Mutations in a nanobody designed against an Actinomycetes acetyltransferase

The target is an acetyltransferase from Actinomycetes, with the sequence: MTSQHTTAQHAPAQDLSAGLRPAREGDVGALVTLVQRAYRGEGGWTTEAHLVDGHRTDEAEVRQMLADPAVTLLVLEADEALLGCCYTRRDPADADGIHRAELGLFAVDPSAQSRGIGGRLLEAQAELLREAGVDVLVIQVLQSRPELHAWYERHGFTRTGRSVPFAGNVDWLKVSGLGMDIMERPLQPR

The starting nanobody, numbered sequentially along its chain, is: QVQLQESGGGLVQPGGSLRLSCAASGFIFGLSGMSWVRQAPGEGREWVSGISADGDSTDYADSVKGRFTIARDNVKNTLYLLMDSLKSDDTAVYYCAKDRSTRINRKSLDFASWGQGTQVTVSS

The predicted pose of the binder on its target:
Amino acid sequence: MTSQHTTAQHAPAQDLSAGLRPAREGDVGALVTLVQRAYRGEGGWTTEAHLVDGHRTDEAEVRQMLADPAVTLLVLEADEALLGCCYTRRDPADADGIHRAELGLFAVDPSAQSRGIGGRLLEAQAELLREAGVDVLVIQVLQSRPELHAWYERHGFTRTGRSVPFAGNVDWLKVSGLGMDIMERPLQPR
Amino acid sequence: QVQLQESGGGLVQPGGSLRLSCAASGFIFGLSGMSWVRQAPGEGREWVSGISADGDSTDYADSVKGRFTIARDNVKNTLYLLMDSLKSDDTAVYYCAKDRSTRINRKSLDFASWGQGTQVTVSS
């Protein structure tokens, strides 16, 4: 027995899934607010306020996500407030037979950063996708965000070397020529 | 390792009631859809009922509608099946099954994990 320092082994473990759940209709307004604060607010590591104007999403888009069977929209709730969210959308299998899913709307409340919320959301999504047989998780990251690229690399993503044009409303871009880098993370064991 | 442990089965007379429980661990219970599936002696498995991860949607096989109620407690990580008005045709081993997604999937028996089952016997 390793007795002197392990006697509290039966105390309840901290539930790392605490507050994680699927989004629901009642969350729609709060989700739009959370996303706007995270993407268009002055603070937070996901902000795009200096690069893009306008609203990042709206209630109609969120309702479409809730209704789409290929979409899993997760929230993290604590103290009756939404502190983070993200979705994945499963794509049809490519011609190469590889199933991919797109990660998007990844937002953490600026006031709740440094609490591991992003990692918890990402790993929950990765687990669900792995169980569903998805092979690769894909994200598009603004080229002007090297700290986001580094964050995704620490979480198992690799830069593909491919880029696409900015996918949003180009009339809202504050800088010209901004593109998105494509990063991928394998989900299945070899 | 996903663990699903059914309990609450037993012998009951026609018209009687039982409540089945399934204690879950080893995964994020509140993010998985869950189902009850049964297998009568000499038969294949039959999907009985399903519930979405957050509990907002439920669905039932026609053979049990109005008699069975599926429920979940995401705080206690437990799935339930309340069975009323039991008939001899309900005699089966009842399995708790974990879905691969947050939604109900009744079109196949392709579940990620299964419990060991609990026997329900309805005998006149």

All structures and binding effects described here are computed, and none of these binders has been made or assayed.

1. T102P, in CDR3, is predicted to bind worse than the starting design. The threonine rests against target P22, whereas the proline mutant cannot be placed reliably on the target. Proline restricts the backbone and removes an amide hydrogen, which may disturb the loop.

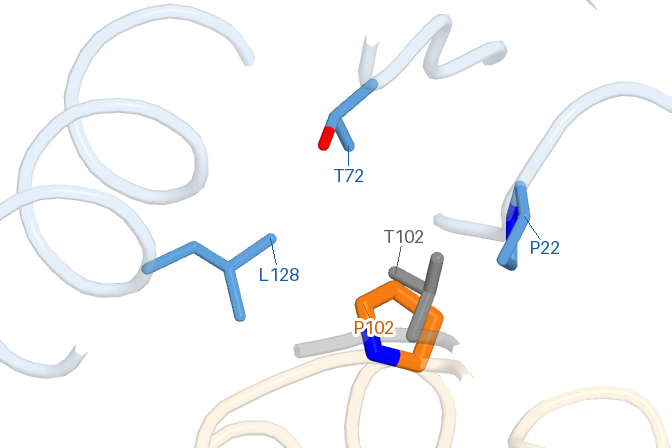
T102P is shown near target P22, T72 and L128, with the old side chain gray, the new one orange and target residues blue. Only one of the repeated predictions is pictured each time, with dashes for its possible hydrogen bonds; the text goes by what most predictions agree on, which may be fewer bonds.

2. The predicted effect of G30S+S57T+I104P+R106T is negative. Of the original residues, only G30 in CDR1 reaches the target, grazing its P22. The mutant has no dependable binding geometry, so no single mutation can be blamed, and the starting design remains the parent sequence.

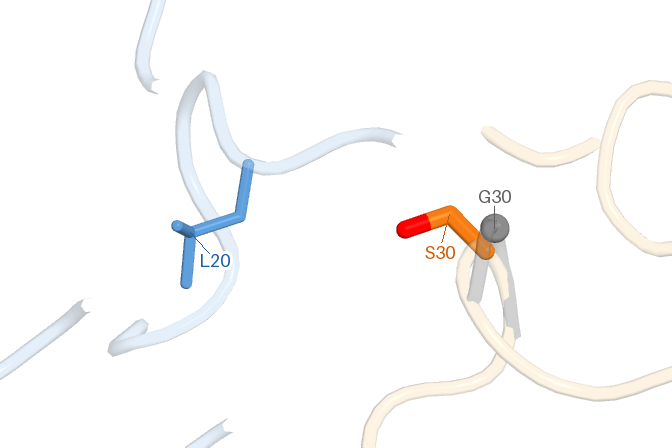
G30S is shown beside target L20.

3. With G30V+L31I+K98A+T102V, the modelled interface is essentially as good as before. V30 meets target S17, I31 keeps target L128 while trading its other partners for L20 and A124, and V102 adds target T72. Binder I28 and R100 gain contacts with target E127 and A132, respectively, but A98 cannot maintain the salt bridge to target E131. Gains and losses may cancel, and the mutations are not retained.

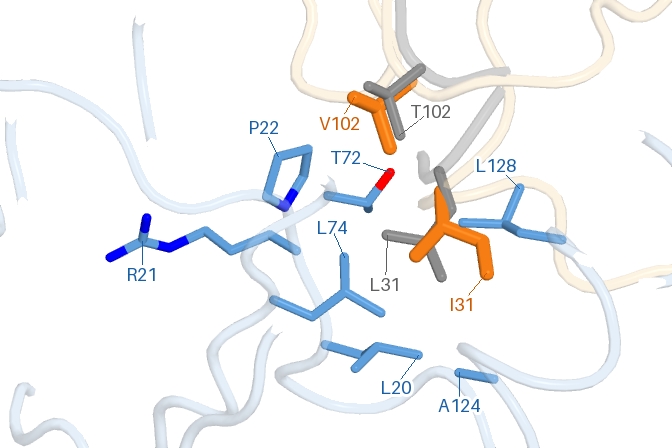
L31I and T102V appear with target L20, R21, P22, T72, L74, A124 and L128.

4. I28F+G30S+S101G+T102L is predicted to bind better and becomes the parent sequence. The nanobody shifts on the target. Where I28 touched target S17 and A124, the larger F28 lies against L16, L20, E123, A124 and E127, bridging helical surfaces. S30 forms hydrogen bonds with target S17 and the L20 backbone, G101 brushes target L128 and E131, and L102 stays on target P22. Binder N77 gains a hydrogen bond to target D15, while R100 loses its bond to the target E131 backbone. This mutant alone cannot apportion the benefit.

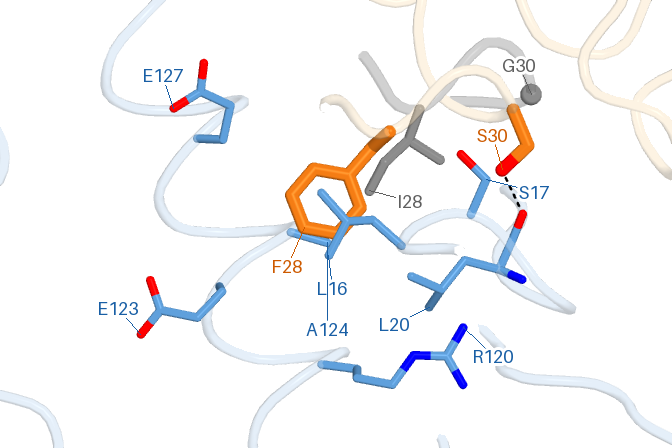
I28F and G30S are drawn among target L16, S17, L20, R120, E123, A124 and E127.

5. With S57Y, in CDR2, the modelled interface improves, and the mutation is carried forward. Neither serine nor tyrosine makes a persistent contact here. Binder L31 gains packing against target L20, and L102 against target L128, but the contacts do not reveal how the tyrosine helps.

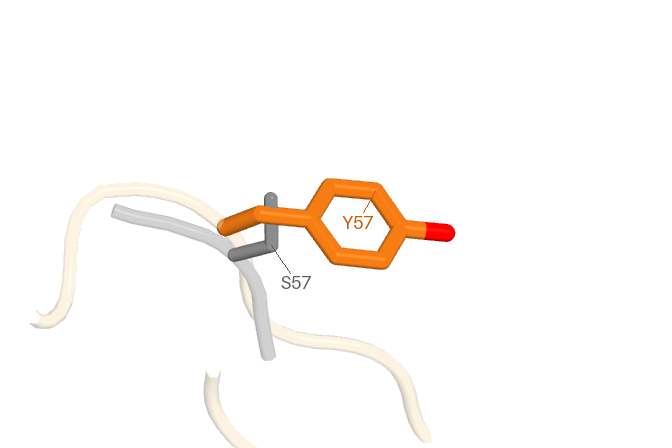
S57Y is shown with no target residue near enough to draw.

6. G26M+S30L+L31Q+D99N is predicted to bind much worse. In the parent sequence, G26 and D99 only skim the target, whereas S30 supplies hydrogen bonds and L31 sits among target L20, R21, L74 and L128. No reliable complex emerges for the mutant. Losing the serine hydroxyl and placing a polar amide among leucines are plausible causes, although neither is isolated.

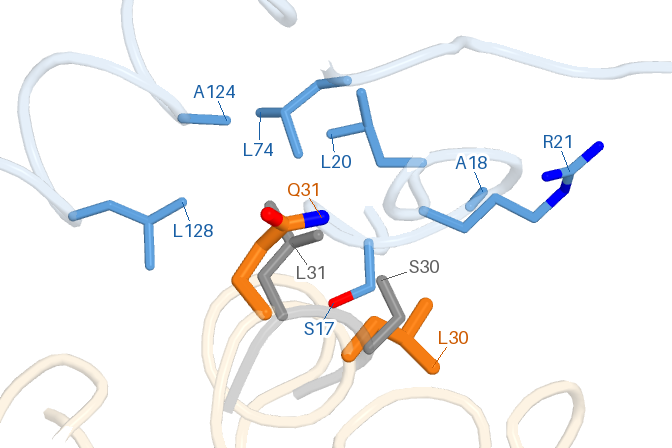
L31Q and S30L are overlaid on the parent pose beside target S17, A18, L20, R21, L74, A124 and L128.

7. G101N, in CDR3, has a strongly negative predicted effect. In the parent sequence as now modelled, the glycine backbone forms a hydrogen bond with target E131, while asparagine holds no lasting contact. Glycine's small size and conformational freedom probably let the loop approach this helix.

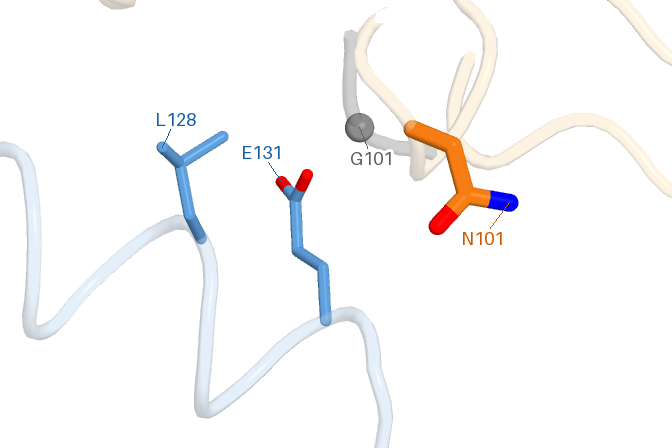
G101N is shown with target L128 and E131.

8. The modelled interface deteriorates sharply with L102Y. Leucine spans target P22 and L128, but tyrosine retains only P22. The hydrogen bonds from binder N77 to target D15 and from G101 to target E131 also disappear, suggesting that the bulky ring unsettles the fit well beyond its own position.

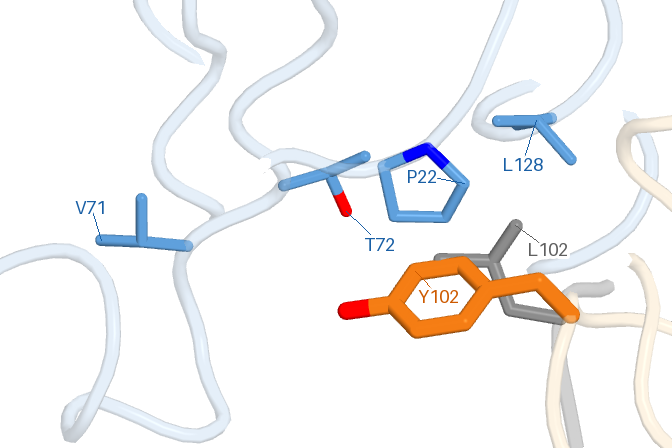
L102Y appears beside target P22, V71, T72 and L128.

9. G26V, in CDR1, is predicted to bind far worse. The glancing contact with target L16 is lost, as are the hydrogen bonds from S30 to the target S17 backbone and from G101 to target E131. New contacts of R100 with the target E131 backbone and L102 with target T72 do not compensate. Branched valine may disfavor a loop shape that glycine permits.

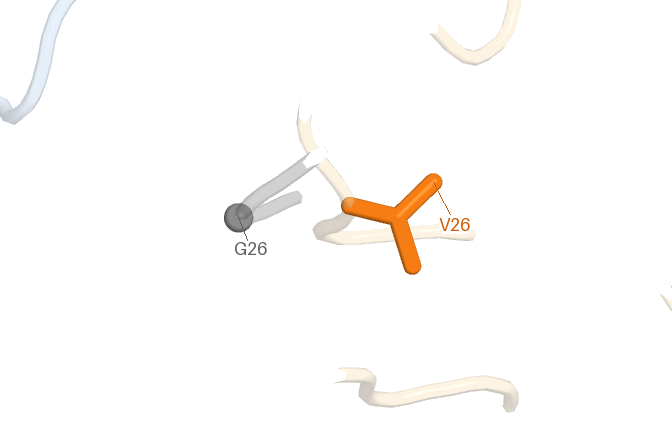
G26V is drawn alone, as no target residue lies close enough.

10. For L31D, the predicted effect is strongly negative. Leucine occupies the largely hydrophobic patch of target L20, R21, L74 and L128, and the aspartate mutant finds no convincing placement. Burying a carboxylate among leucines is likely to be costly, even with target R21 nearby.

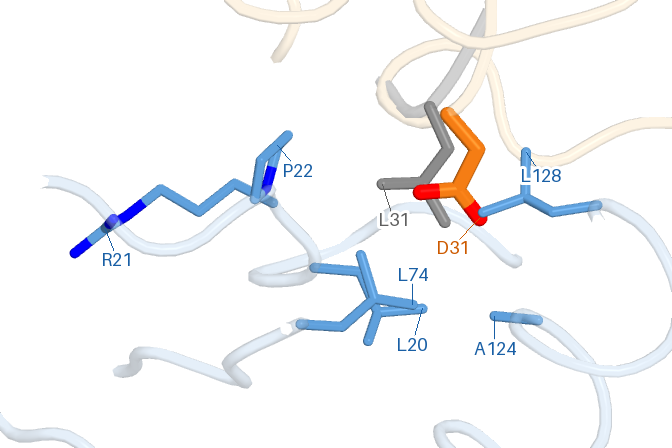
L31D is superimposed on the parent pose with target L20, R21, P22, L74, A124 and L128.

11. F28I, which restores the starting residue, is predicted to bind much worse. The broad contact with target L16, L20, E123, A124 and E127 gives way to packing on S17 and A124 alone. Hydrogen bonds from binder S30, N77 and G101 to the target S17 backbone, D15 and E131, respectively, are also lost. This reversion isolates the importance of F28, whose ring appears to seat the rest of the interface.

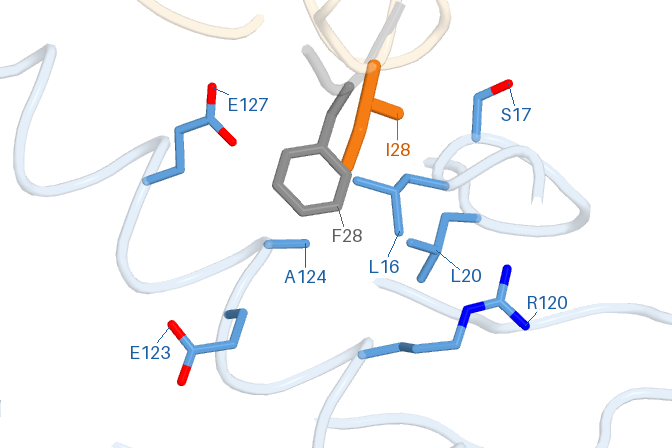
F28I is shown among target L16, S17, L20, R120, E123, A124 and E127.

12. A112P, in CDR3, has a positive predicted effect and joins the parent sequence. Neither residue engages the target consistently, so contacts do not explain the gain. Proline may stiffen the base of the loop in a useful conformation.

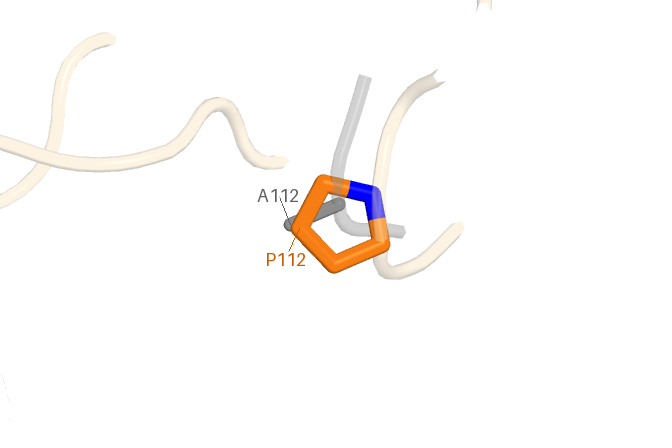
A112P is shown without target residues, none being within drawing range.

13. With L31G, the modelled interface deteriorates severely. Glycine removes the side chain that lies against target L20, R21, P22, L74 and L128, leaving no well-defined complex. Together with L31D, this suggests that the patch needs nonpolar bulk and that merely avoiding charge is insufficient.

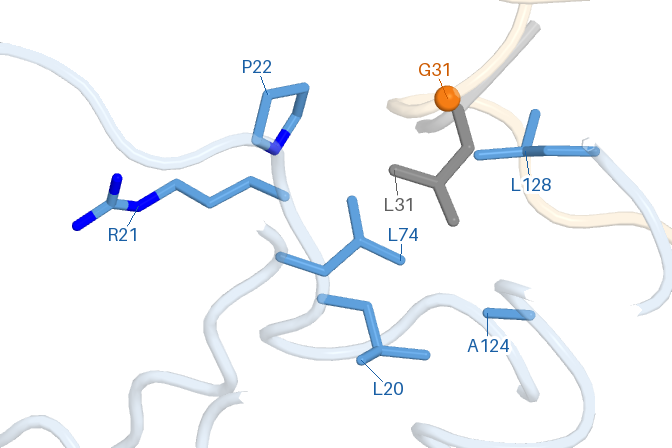
L31G appears with target L20, R21, P22, L74, A124 and L128.

14. D54Y, in CDR2, is predicted to bind far worse. Aspartate makes only marginal contact with target P22 and R24, whereas tyrosine both lies against the loop residue R24 and hydrogen-bonds to it. These added contacts do not account for the result, though losing a negative charge near the arginine could contribute.

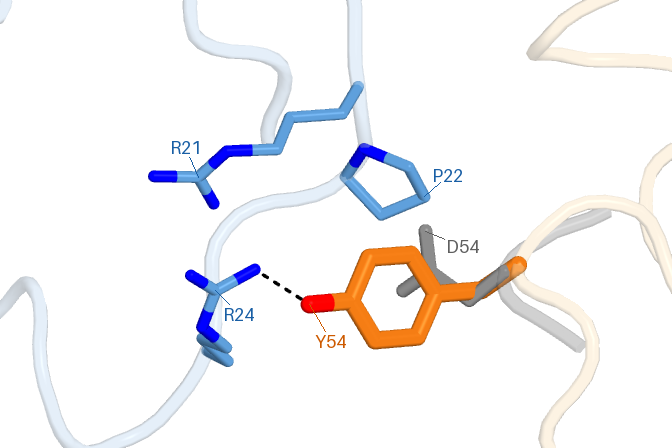
D54Y is drawn beside target R21, P22 and R24.

15. The predicted effect of F28Y+S30I+R100K+L102I is negative. The nanobody moves, with Y28 exchanging target E123 for S17, and I30 touching target R21 in place of the serine's hydrogen bonds. K100 only brushes target E131, I102 trades target L128 for T72, and G101 loses its hydrogen bond. Binder R103 gains bonds to the target backbone at D68 and V71 and packing on target P69, apparently too little to compensate. The individual effects cannot be separated.

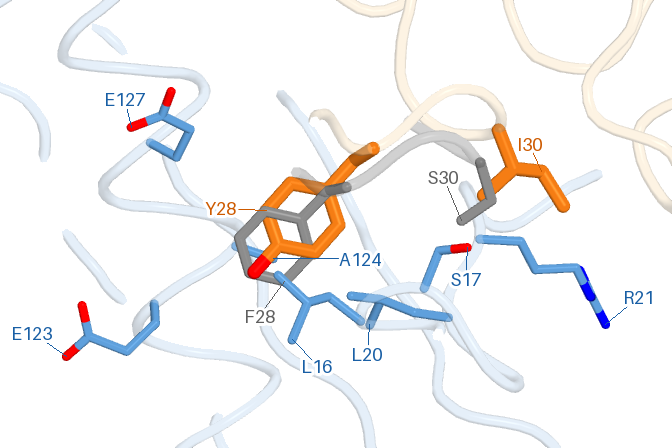
F28Y and S30I are shown with target L16, S17, L20, R21, E123, A124 and E127.

16. F29R, in CDR1, is predicted to bind much worse. F29 scarcely reaches target S17, yet the mutant cannot be positioned with any confidence. So slight a contact explains little, and the phenylalanine may instead support the loop from within, a role poorly suited to charged arginine.

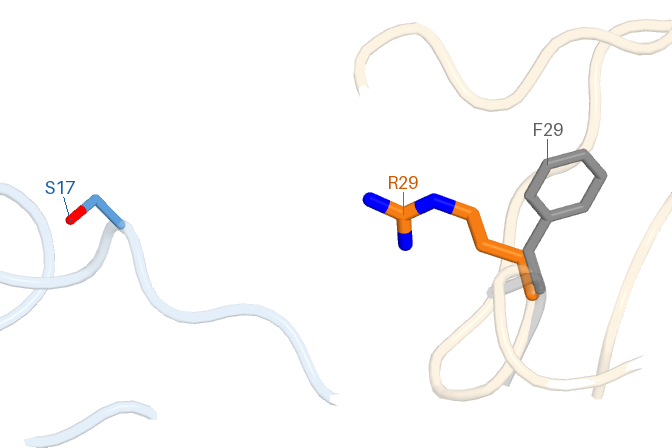
F29R is shown near target S17.

The best design is mutant 12, which carries I28F+G30S+S57Y+S101G+T102L+A112P relative to the start. It is predicted to bind far better than the starting nanobody, although its interface is modelled with only moderate confidence.

Its sequence is: QVQLQESGGGLVQPGGSLRLSCAASGFFFSLSGMSWVRQAPGEGREWVSGISADGDYTDYADSVKGRFTIARDNVKNTLYLLMDSLKSDDTAVYYCAKDRGLRINRKSLDFPSWGQGTQVTVSS

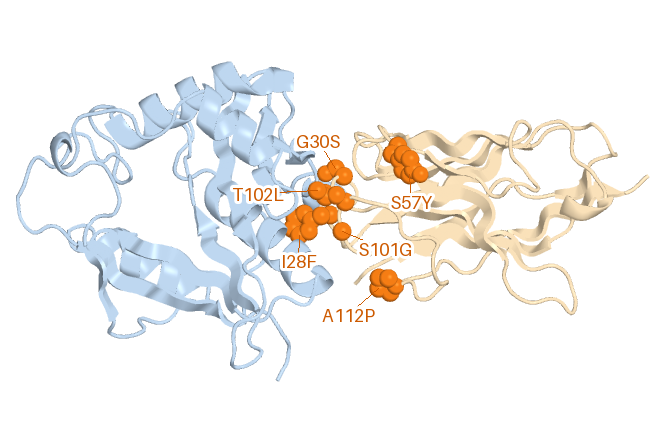
The final complex is shown with the target pale blue, the binder pale orange and side chains that differ from the start as orange spheres.

The predictions favor an interface carried by CDR1 and CDR3. In CDR1, they favor phenylalanine at 28 against the target helices, serine at 30 for hydrogen bonds to target S17 and L20, and an aliphatic side chain at 31, best supported as leucine, on the patch around target L74 and L128. In CDR3, target E131 receives a salt bridge from K98, packing from R100 and a backbone hydrogen bond from G101, although the need for the two basic residues is not established individually. Leucine at 102 covers target P22 and L128, while Y57 and P112 appear to help indirectly.

The predictions disfavor aspartate or glycine at 31, isoleucine in place of the ring at 28, and proline or tyrosine at 102. They also favor keeping binder G26, F29, D54 and G101, which touch the target lightly or through the backbone yet tolerate poorly the single replacements examined.